# Shaping a minibinder against signal peptidase I

The target is signal peptidase I from Kordiimonas, possibly a single domain of it: MITAFLFAALMLFPEEDTCTTTETTISGNSMQGLLWDKQNITVYSFGCDTPSRYDYILFTHPETPNAVVKQLWGLPGDILRVEDDGHFYINDVMVMTPFSKPYLLLGAYKTRFKEIEGILDGYMLLGHPGSLDSARVGLLPESSFLGYVKKAEPYDGH

The starting design is a 77-residue minibinder: QKDLNLSEEMSAKVQAVAFFAQEKGIDGITEEQLVKIVEKLEKVEPELKGPGFFERLQDFVEKHPDTFLEIVRAVLQ

Backbone model:
């Protein structure tokens, strides 16, 4: 069994030769509370540093022509636990919405997350419930990623 | 406590409604009640039937917070 090889491959973000940045603006409210509509952001390529947990990942999805941004809550190897009432945890940390309220899974989304409960084999990117995030579309592969936005530093006067 | 077998489309809608209700201080809404709220909202504001239900509902709640709450409370009684 080539366990170490497979495990290492599952933990890698896209490879890029150089660090590039792009300035753009947030459109829409699916991350409101953390990223606001018309907020200016810097998007880092994966030739820069590796994204940290809770950074924001830009990705593509067939449901929309526009890039989507959501918060990185889960990585391959993380442990998902789903309660019967629809609350869920990544590595024992309760998942929260951008407004710092418990994220609640309902209907088909709760059923789907209970079916994948345990060790994740993909990336869990989340925003407000009902938006185009992993609760709606499932775990995302690194092949869909375009870049990342660093979580804001602690208060700097604003 | 009773789970409904909701479609993926309805599941997205009920999650959005539950979120905005919770933001307004209303918890404990059952899935059956959430479906009824979605149906009433779409009747009152047909524009919610378009794509992007979450974003459309957010705009509706911002413009008409009292109407949103009235619909939610009417279903809960």
């Amino acid at each position: 069994m080539i366990t170490a090889f497979l495990f290492a491959a599952l933990m890698l973000f896209p490879e890029e030769d150089t660090c590039t940045t792009t300035e753009t603006t947030i459109s829409g409210n699916s991350m409101q509370g953390l990223l606001w509509d018309k907020q200016n952001i810097t998007v880092y390529s994966f030739g820069c540093d590796t994204p940290s947990r809770y950074d924001y990942i830009l990705f593509t999805h067939p449901e929309t022509p526009n890039a989507v941004v959501k918060q990185l809550w889960g990585l391959p190897g993380d442990i998902l636990r789903v309660e019967d009432d629809g609350h869920f945890y990544i590595n024992d940390v309760m998942v929260m919405t951008p407004f710092s309220k418990p994220y609640l899974l309902l209907g088909a989304y709760k059923t789907r997350f209970k079916e994948i409960e345990g060790i994740l084999d993909g990336y869990m990117l989340l925003g407000h419930p009902g938006s185009l995030d992993s609760a709606r579309v499932g775990l995302l592969p690194e092949s869909s990623f375009l870049g990342y936005v660093k979580k804001a530093e602690p208060y700097d006067g604003h | 406590q009773k789970d409904l077998n909701l479609s993926e489309e309805m599941s997205a809608k009920v999650q959005a409604v539950a979120f905005f209700a919770q933001e307004k201080g209303i918890d404990g809404i059952t899935e059956e009640q959430l479906v009824k709220i979605v149906e009433k909202l779409e009747k009152v504001e047909p524009e919610l039937k378009g794509p992007g239900f979450f974003e459309r509902l957010q705009d509706f709640v911002e413009k008409h917070p009292d109407t949103f709450l009235e619909i939610v409370r009417a279903v809960l009684q």

The target site is largely built from loops, which carry N29, Q32, F99, K101, L104, L106 and H128 to S131. Beside them lie helical residues, including A108, Y109, K110, R112 and R136.

All structures and binding effects here are computed, not measured, and may be mistaken. Each variant is compared with the baseline, the best design up to that point. The first baseline is the starting design, which has no reliably modelled position on the target.

## L6Q

In this binder, L6Q is predicted to leave binding about the same. A loop leucine becomes polar, but neither version docks convincingly, so there are no contacts to interpret. The baseline stands.

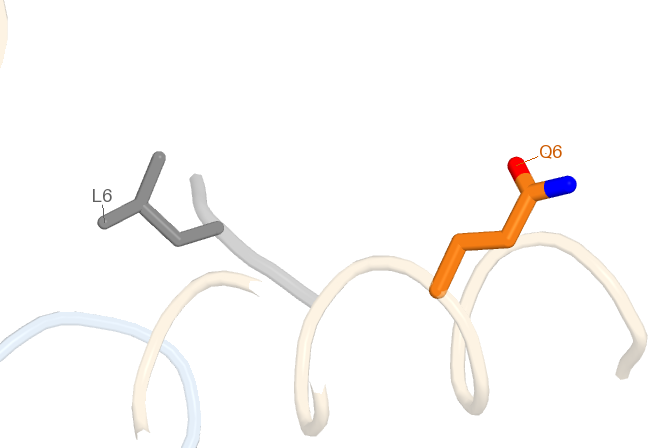
L6Q, with the old binder laid onto the new pose and no target residue near enough to draw; close-ups show old side chains in gray, new ones in orange and target residues in blue. Each close-up shows one of several predicted models, with close polar atoms joined by dashes; the text counts only contacts that most of the models share.

## A12R + E62K

Introduce A12R + E62K and what you get is no real shift in predicted binding. These substitutions make binder helices 1 and 3 more positive, yet the placement stays uncertain. Neither is kept.

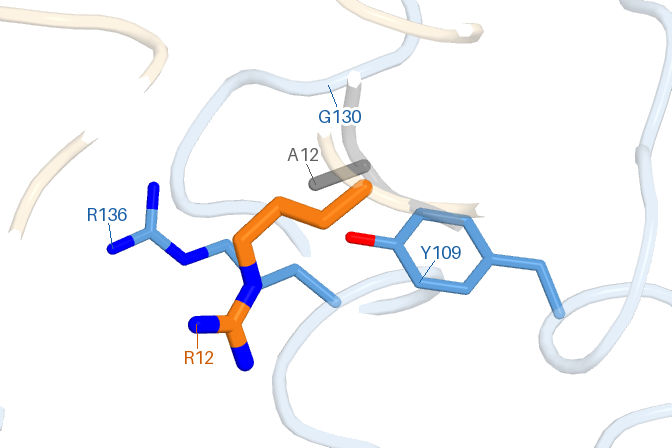
A12R with target residues Y109, G130 and R136.

## A18E

A18E likely makes the binder neither tighter nor looser than the baseline. With an acid on helix 1, the binder still finds no dependable position, and the alanine stays.

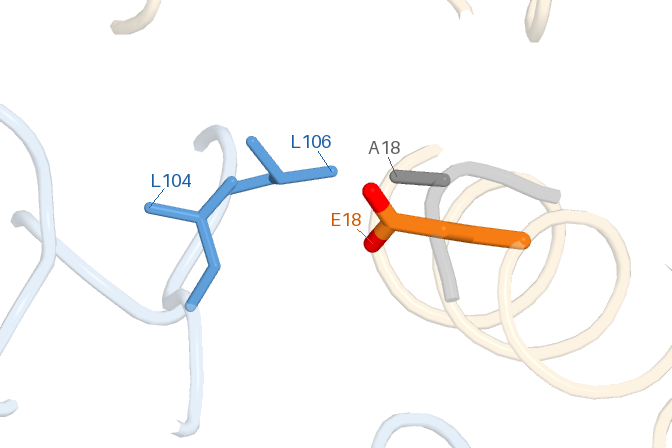
A18E with target residues L104 and L106.

## Q15N + K49F

With Q15N + K49F, the binder is expected to bind more tightly. It now takes a defined position. N15, on helix 1, hydrogen-bonds to the backbone of target L106 and rests against L106 and Y109, while F49, in a binder loop, makes no lasting target contact.

The shorter amide may suit that backbone better, but F49 could act through the binder's own fold, so the credit cannot be divided. Both substitutions enter the baseline.

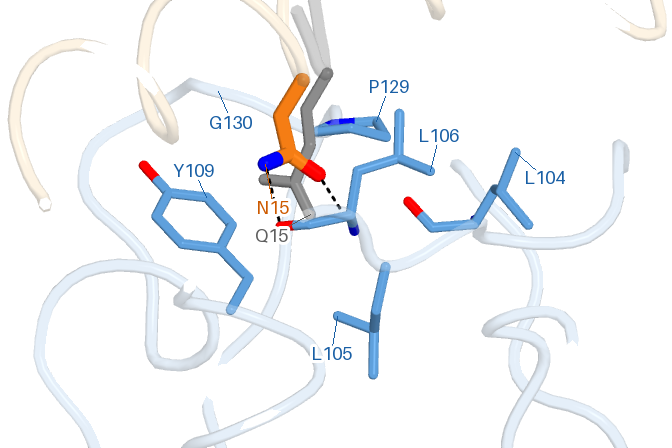
Q15N with nearby target residues, including L106, Y109 and P129.

## Q22E

In this binder, Q22E reduces predicted binding. Both glutamine and glutamate at this helix 1 position lie against target K101, and no salt bridge appears despite the opposite charges. The contacts do not explain the loss, and Q22 stays.

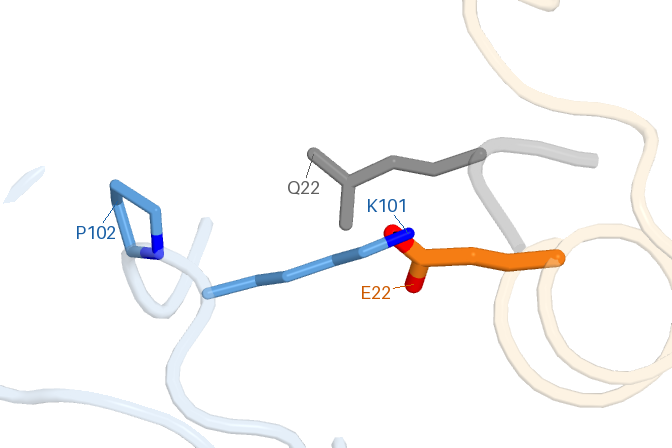
Q22E with target residues K101 and P102.

## E23Q

Introduce E23Q and the computed binding hardly moves. Either side chain leans on target F99 from helix 1, which suggests that this contact does not need the charge. The baseline keeps E23.

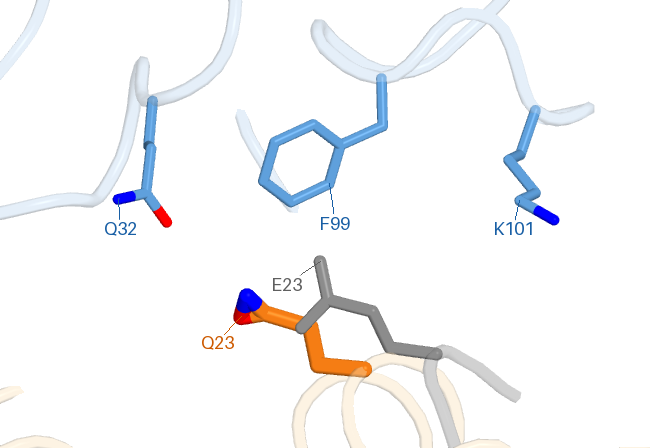
E23Q with target residues Q32, F99 and K101.

## E8W + A18R

E8W + A18R likely makes a much looser binder, and its placement becomes uncertain. In the baseline, helix 1 uses E8 for a salt bridge with target R112, while A18 only grazes target L106. Tryptophan cannot form that ion pair, and arginine brings bulk and charge next to a leucine. Either could be responsible, and both are dropped.

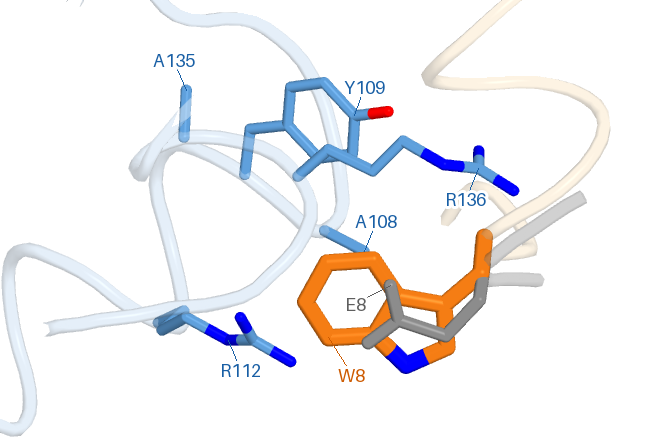
E8W with nearby target residues, including A108, R112 and R136.

## S11M

With S11M, the binder is expected to bind far less tightly. S11, on helix 1, hydrogen-bonds to the backbone of target A108 and nestles against A108 and Y109. Methionine lacks the hydroxyl and probably needs more room than this close approach allows. The variant has no well-defined pose, and the serine stays.

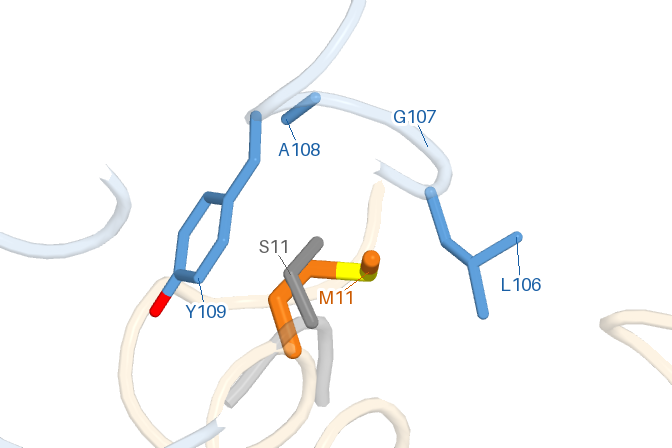
S11M with target residues L106 to Y109.

## F54L

In this binder, F54L weakens the modelled binding. From helix 3, F54 covers target S30, H128, G130 and S131, of which leucine reaches only S131. A new hydrogen bond between binder Q58 and target Q32 does not compensate. The broad ring seems better suited to spanning these loops and is retained.

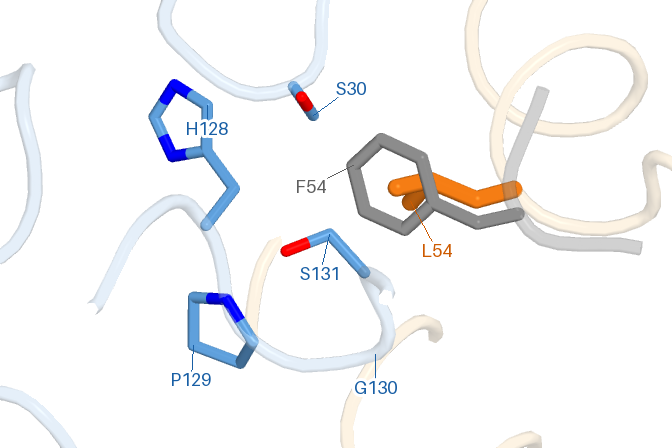
F54L with target residues S30 and H128 to S131.

## K13R

Introduce K13R and the prediction is essentially unchanged binding. This helix 1 position holds no steady contact with the target in either form, and the swap preserves its charge. K13 remains.

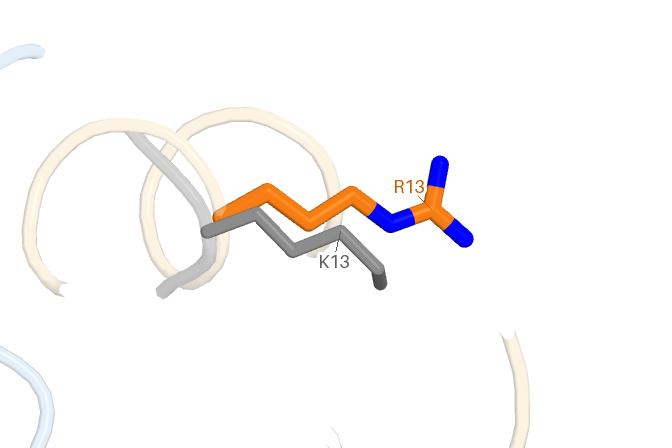
K13R, with no target residue near enough to draw.

## F19V

F19V likely makes the binder looser than the baseline. F19 projects from helix 1 onto target F99, H128 and P129, and valine touches the same residues. The smaller, branched side chain presumably covers these rings less fully, and it also favors a helix less. F19 stays.

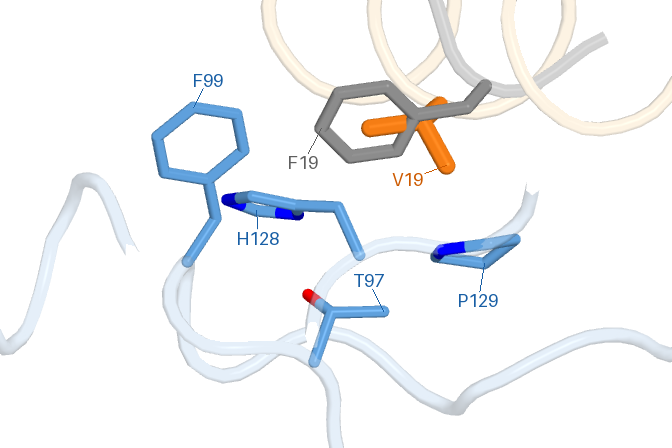
F19V with target residues T97, F99, H128 and P129.

## A18Q

With A18Q, the binder is expected to bind more tightly. Where alanine just brushes target L106, glutamine lies against both L104 and L106. Binder Q58 also gains a hydrogen bond to target N29.

Glutamine's methylene groups plausibly cover the leucines without bringing a charge near them. The similarly sized glutamate made no predicted difference, but it was tried in a binder with no settled pose. A18Q joins the baseline.

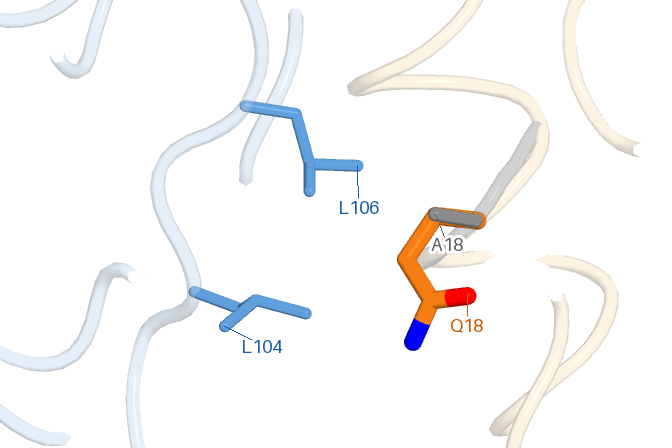
A18Q with target residues L104 and L106.

## E31K

In this binder, E31K sharply reduces predicted binding and leaves no reliable docking position. E31, on helix 2, lies against target L106 and hydrogen-bonds to the backbone of G107. A carboxylate can accept a bond from a backbone NH, whereas lysine's ammonium group can only donate. The reversed charge may also sit poorly near the target's basic residues. E31 is retained.

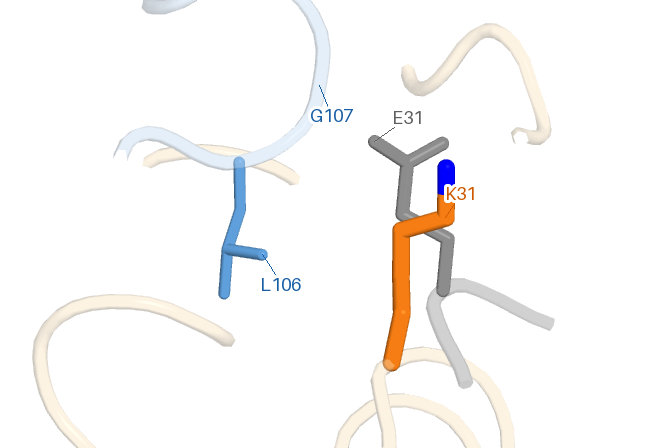
E31K with target residues L106 and G107.

## F19K

Introduce F19K and what you get is a steep decline in predicted binding. Lysine still touches target F99 and H128 and adds a hydrogen bond to Q32, but it loses P129. Elsewhere, binder D27 pairs with target K101, binder E8 meets target A108, and binder Q58 shifts its hydrogen bond to the backbone of target N29.

These additions do not rescue the variant. Together with F19V, the result suggests that this patch prefers a large nonpolar ring, and F19 stays.

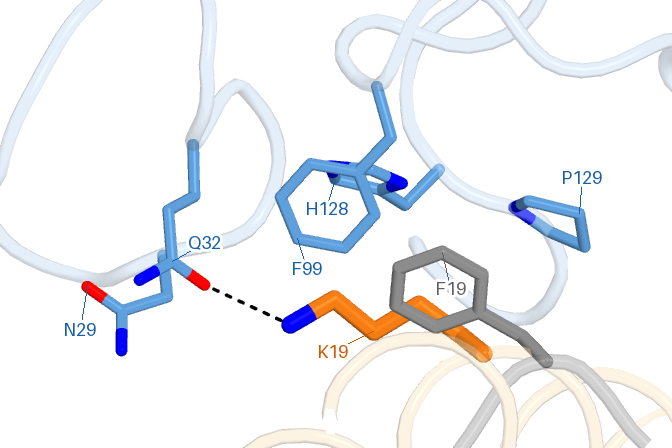
F19K with nearby target residues, including Q32, F99, H128 and P129.

## E8I

E8I likely makes a looser binder. Isoleucine touches target A108 and R112 but gives up the salt bridge to R112, and a new one between binder E9 and target R136 does not make up the difference. Charge pairing appears to be worth more here than nonpolar contact, in keeping with the earlier variant carrying E8W. The baseline keeps E8.

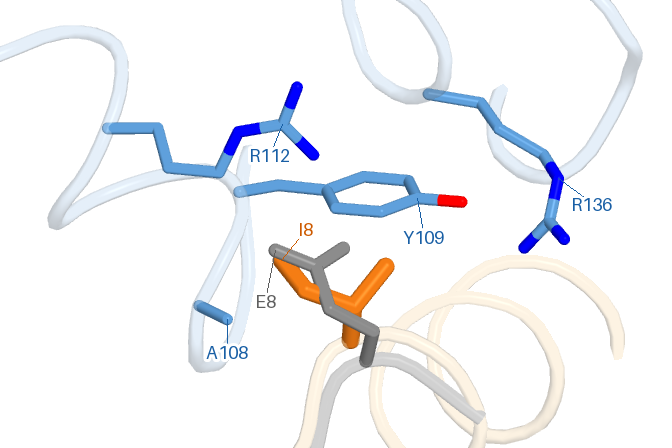
E8I with target residues A108, Y109, R112 and R136.

## S11F + E31Q

With S11F + E31Q, the binder is expected to bind far less tightly, and its pose is no longer dependable. Both positions hydrogen-bond to the target backbone in the baseline, S11 at A108 and E31 at G107. Phenylalanine may crowd the site, as methionine seemed to, while glutamine removes the charge at position 31. Their effects cannot be separated, and neither is kept.

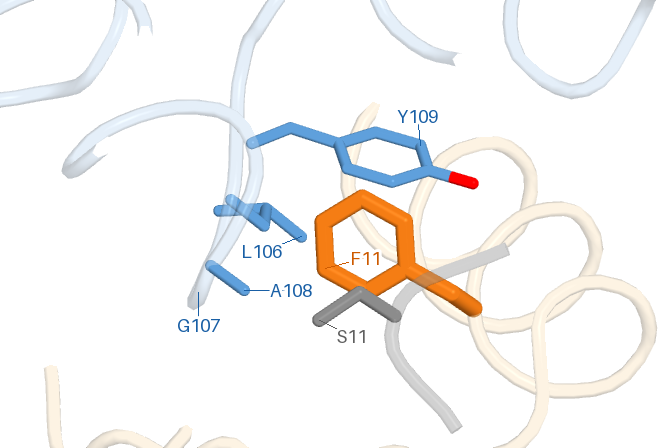
S11F with target residues L106 to Y109.

## Q58W

In this binder, Q58W greatly boosts predicted binding. Q58, on helix 3, touches and hydrogen-bonds to target N29. Tryptophan gives up that bond but spreads across N29, Q32, F99 and H128. Binder E55 also comes to rest on target G28 and hydrogen-bonds to both the side chain and backbone of N29.

The large indole probably bridges the N29 loop and the aromatic patch already engaged by binder F19, seating helix 3 more fully. Q58W is carried forward.

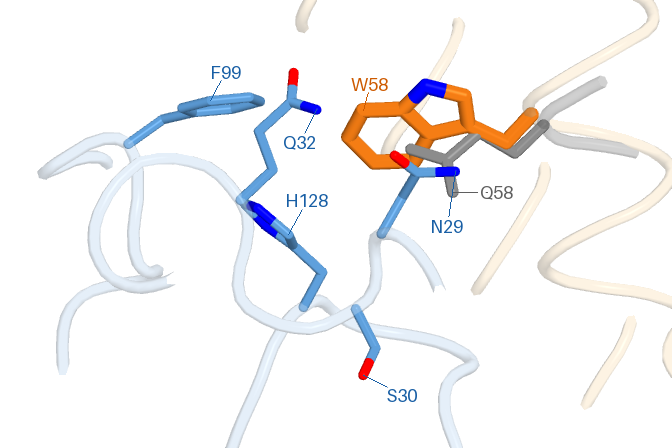
Q58W with target residues N29, S30, Q32, F99 and H128.

## The resulting design

The best design overall carries Q15N + A18Q + K49F + Q58W: QKDLNLSEEMSAKVNAVQFFAQEKGIDGITEEQLVKIVEKLEKVEPELFGPGFFERLWDFVEKHPDTFLEIVRAVLQ

It is predicted to bind far better than the starting design, and its interface is modelled with confidence.

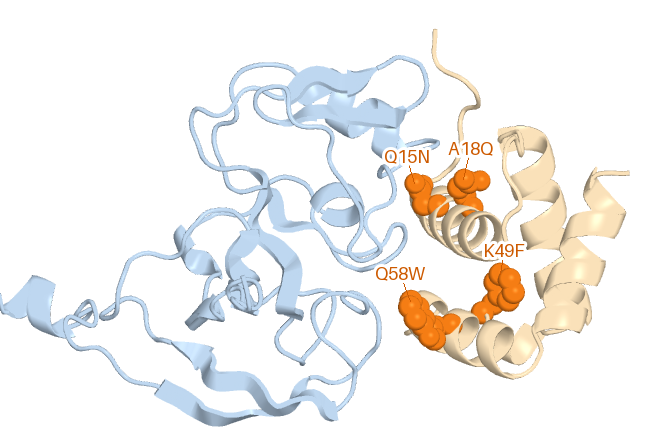
The final complex, with the target in pale blue, the binder in pale orange and side chains that differ from the start as orange spheres.

## What this target wants from a binder

The predictions favor large aromatic side chains at binder positions 19, 54 and 58, covering the target surface around F99, H128 to S131 and the N29 loop. Binder E55 adds hydrogen bonds alongside them.

Along target L104 to Y109, they favor close-fitting polar residues. Binder S11, N15 and E31 bond to the backbone, although N15 was never tested alone, and Q18 lies over the leucines. An acid at position 8 suits target R112. The final model also pairs binder D3 with target K110 and binder E23 with target K101, though the charge at 23 seemed dispensable when tested.

The predictions argue against bulk at 11, lysine at 19 or 31, smaller aliphatic residues at 19 or 54, a nonpolar residue at 8 and glutamate at 22. In these models, a new hydrogen bond or salt bridge does not repay the loss of a well-fitted ring.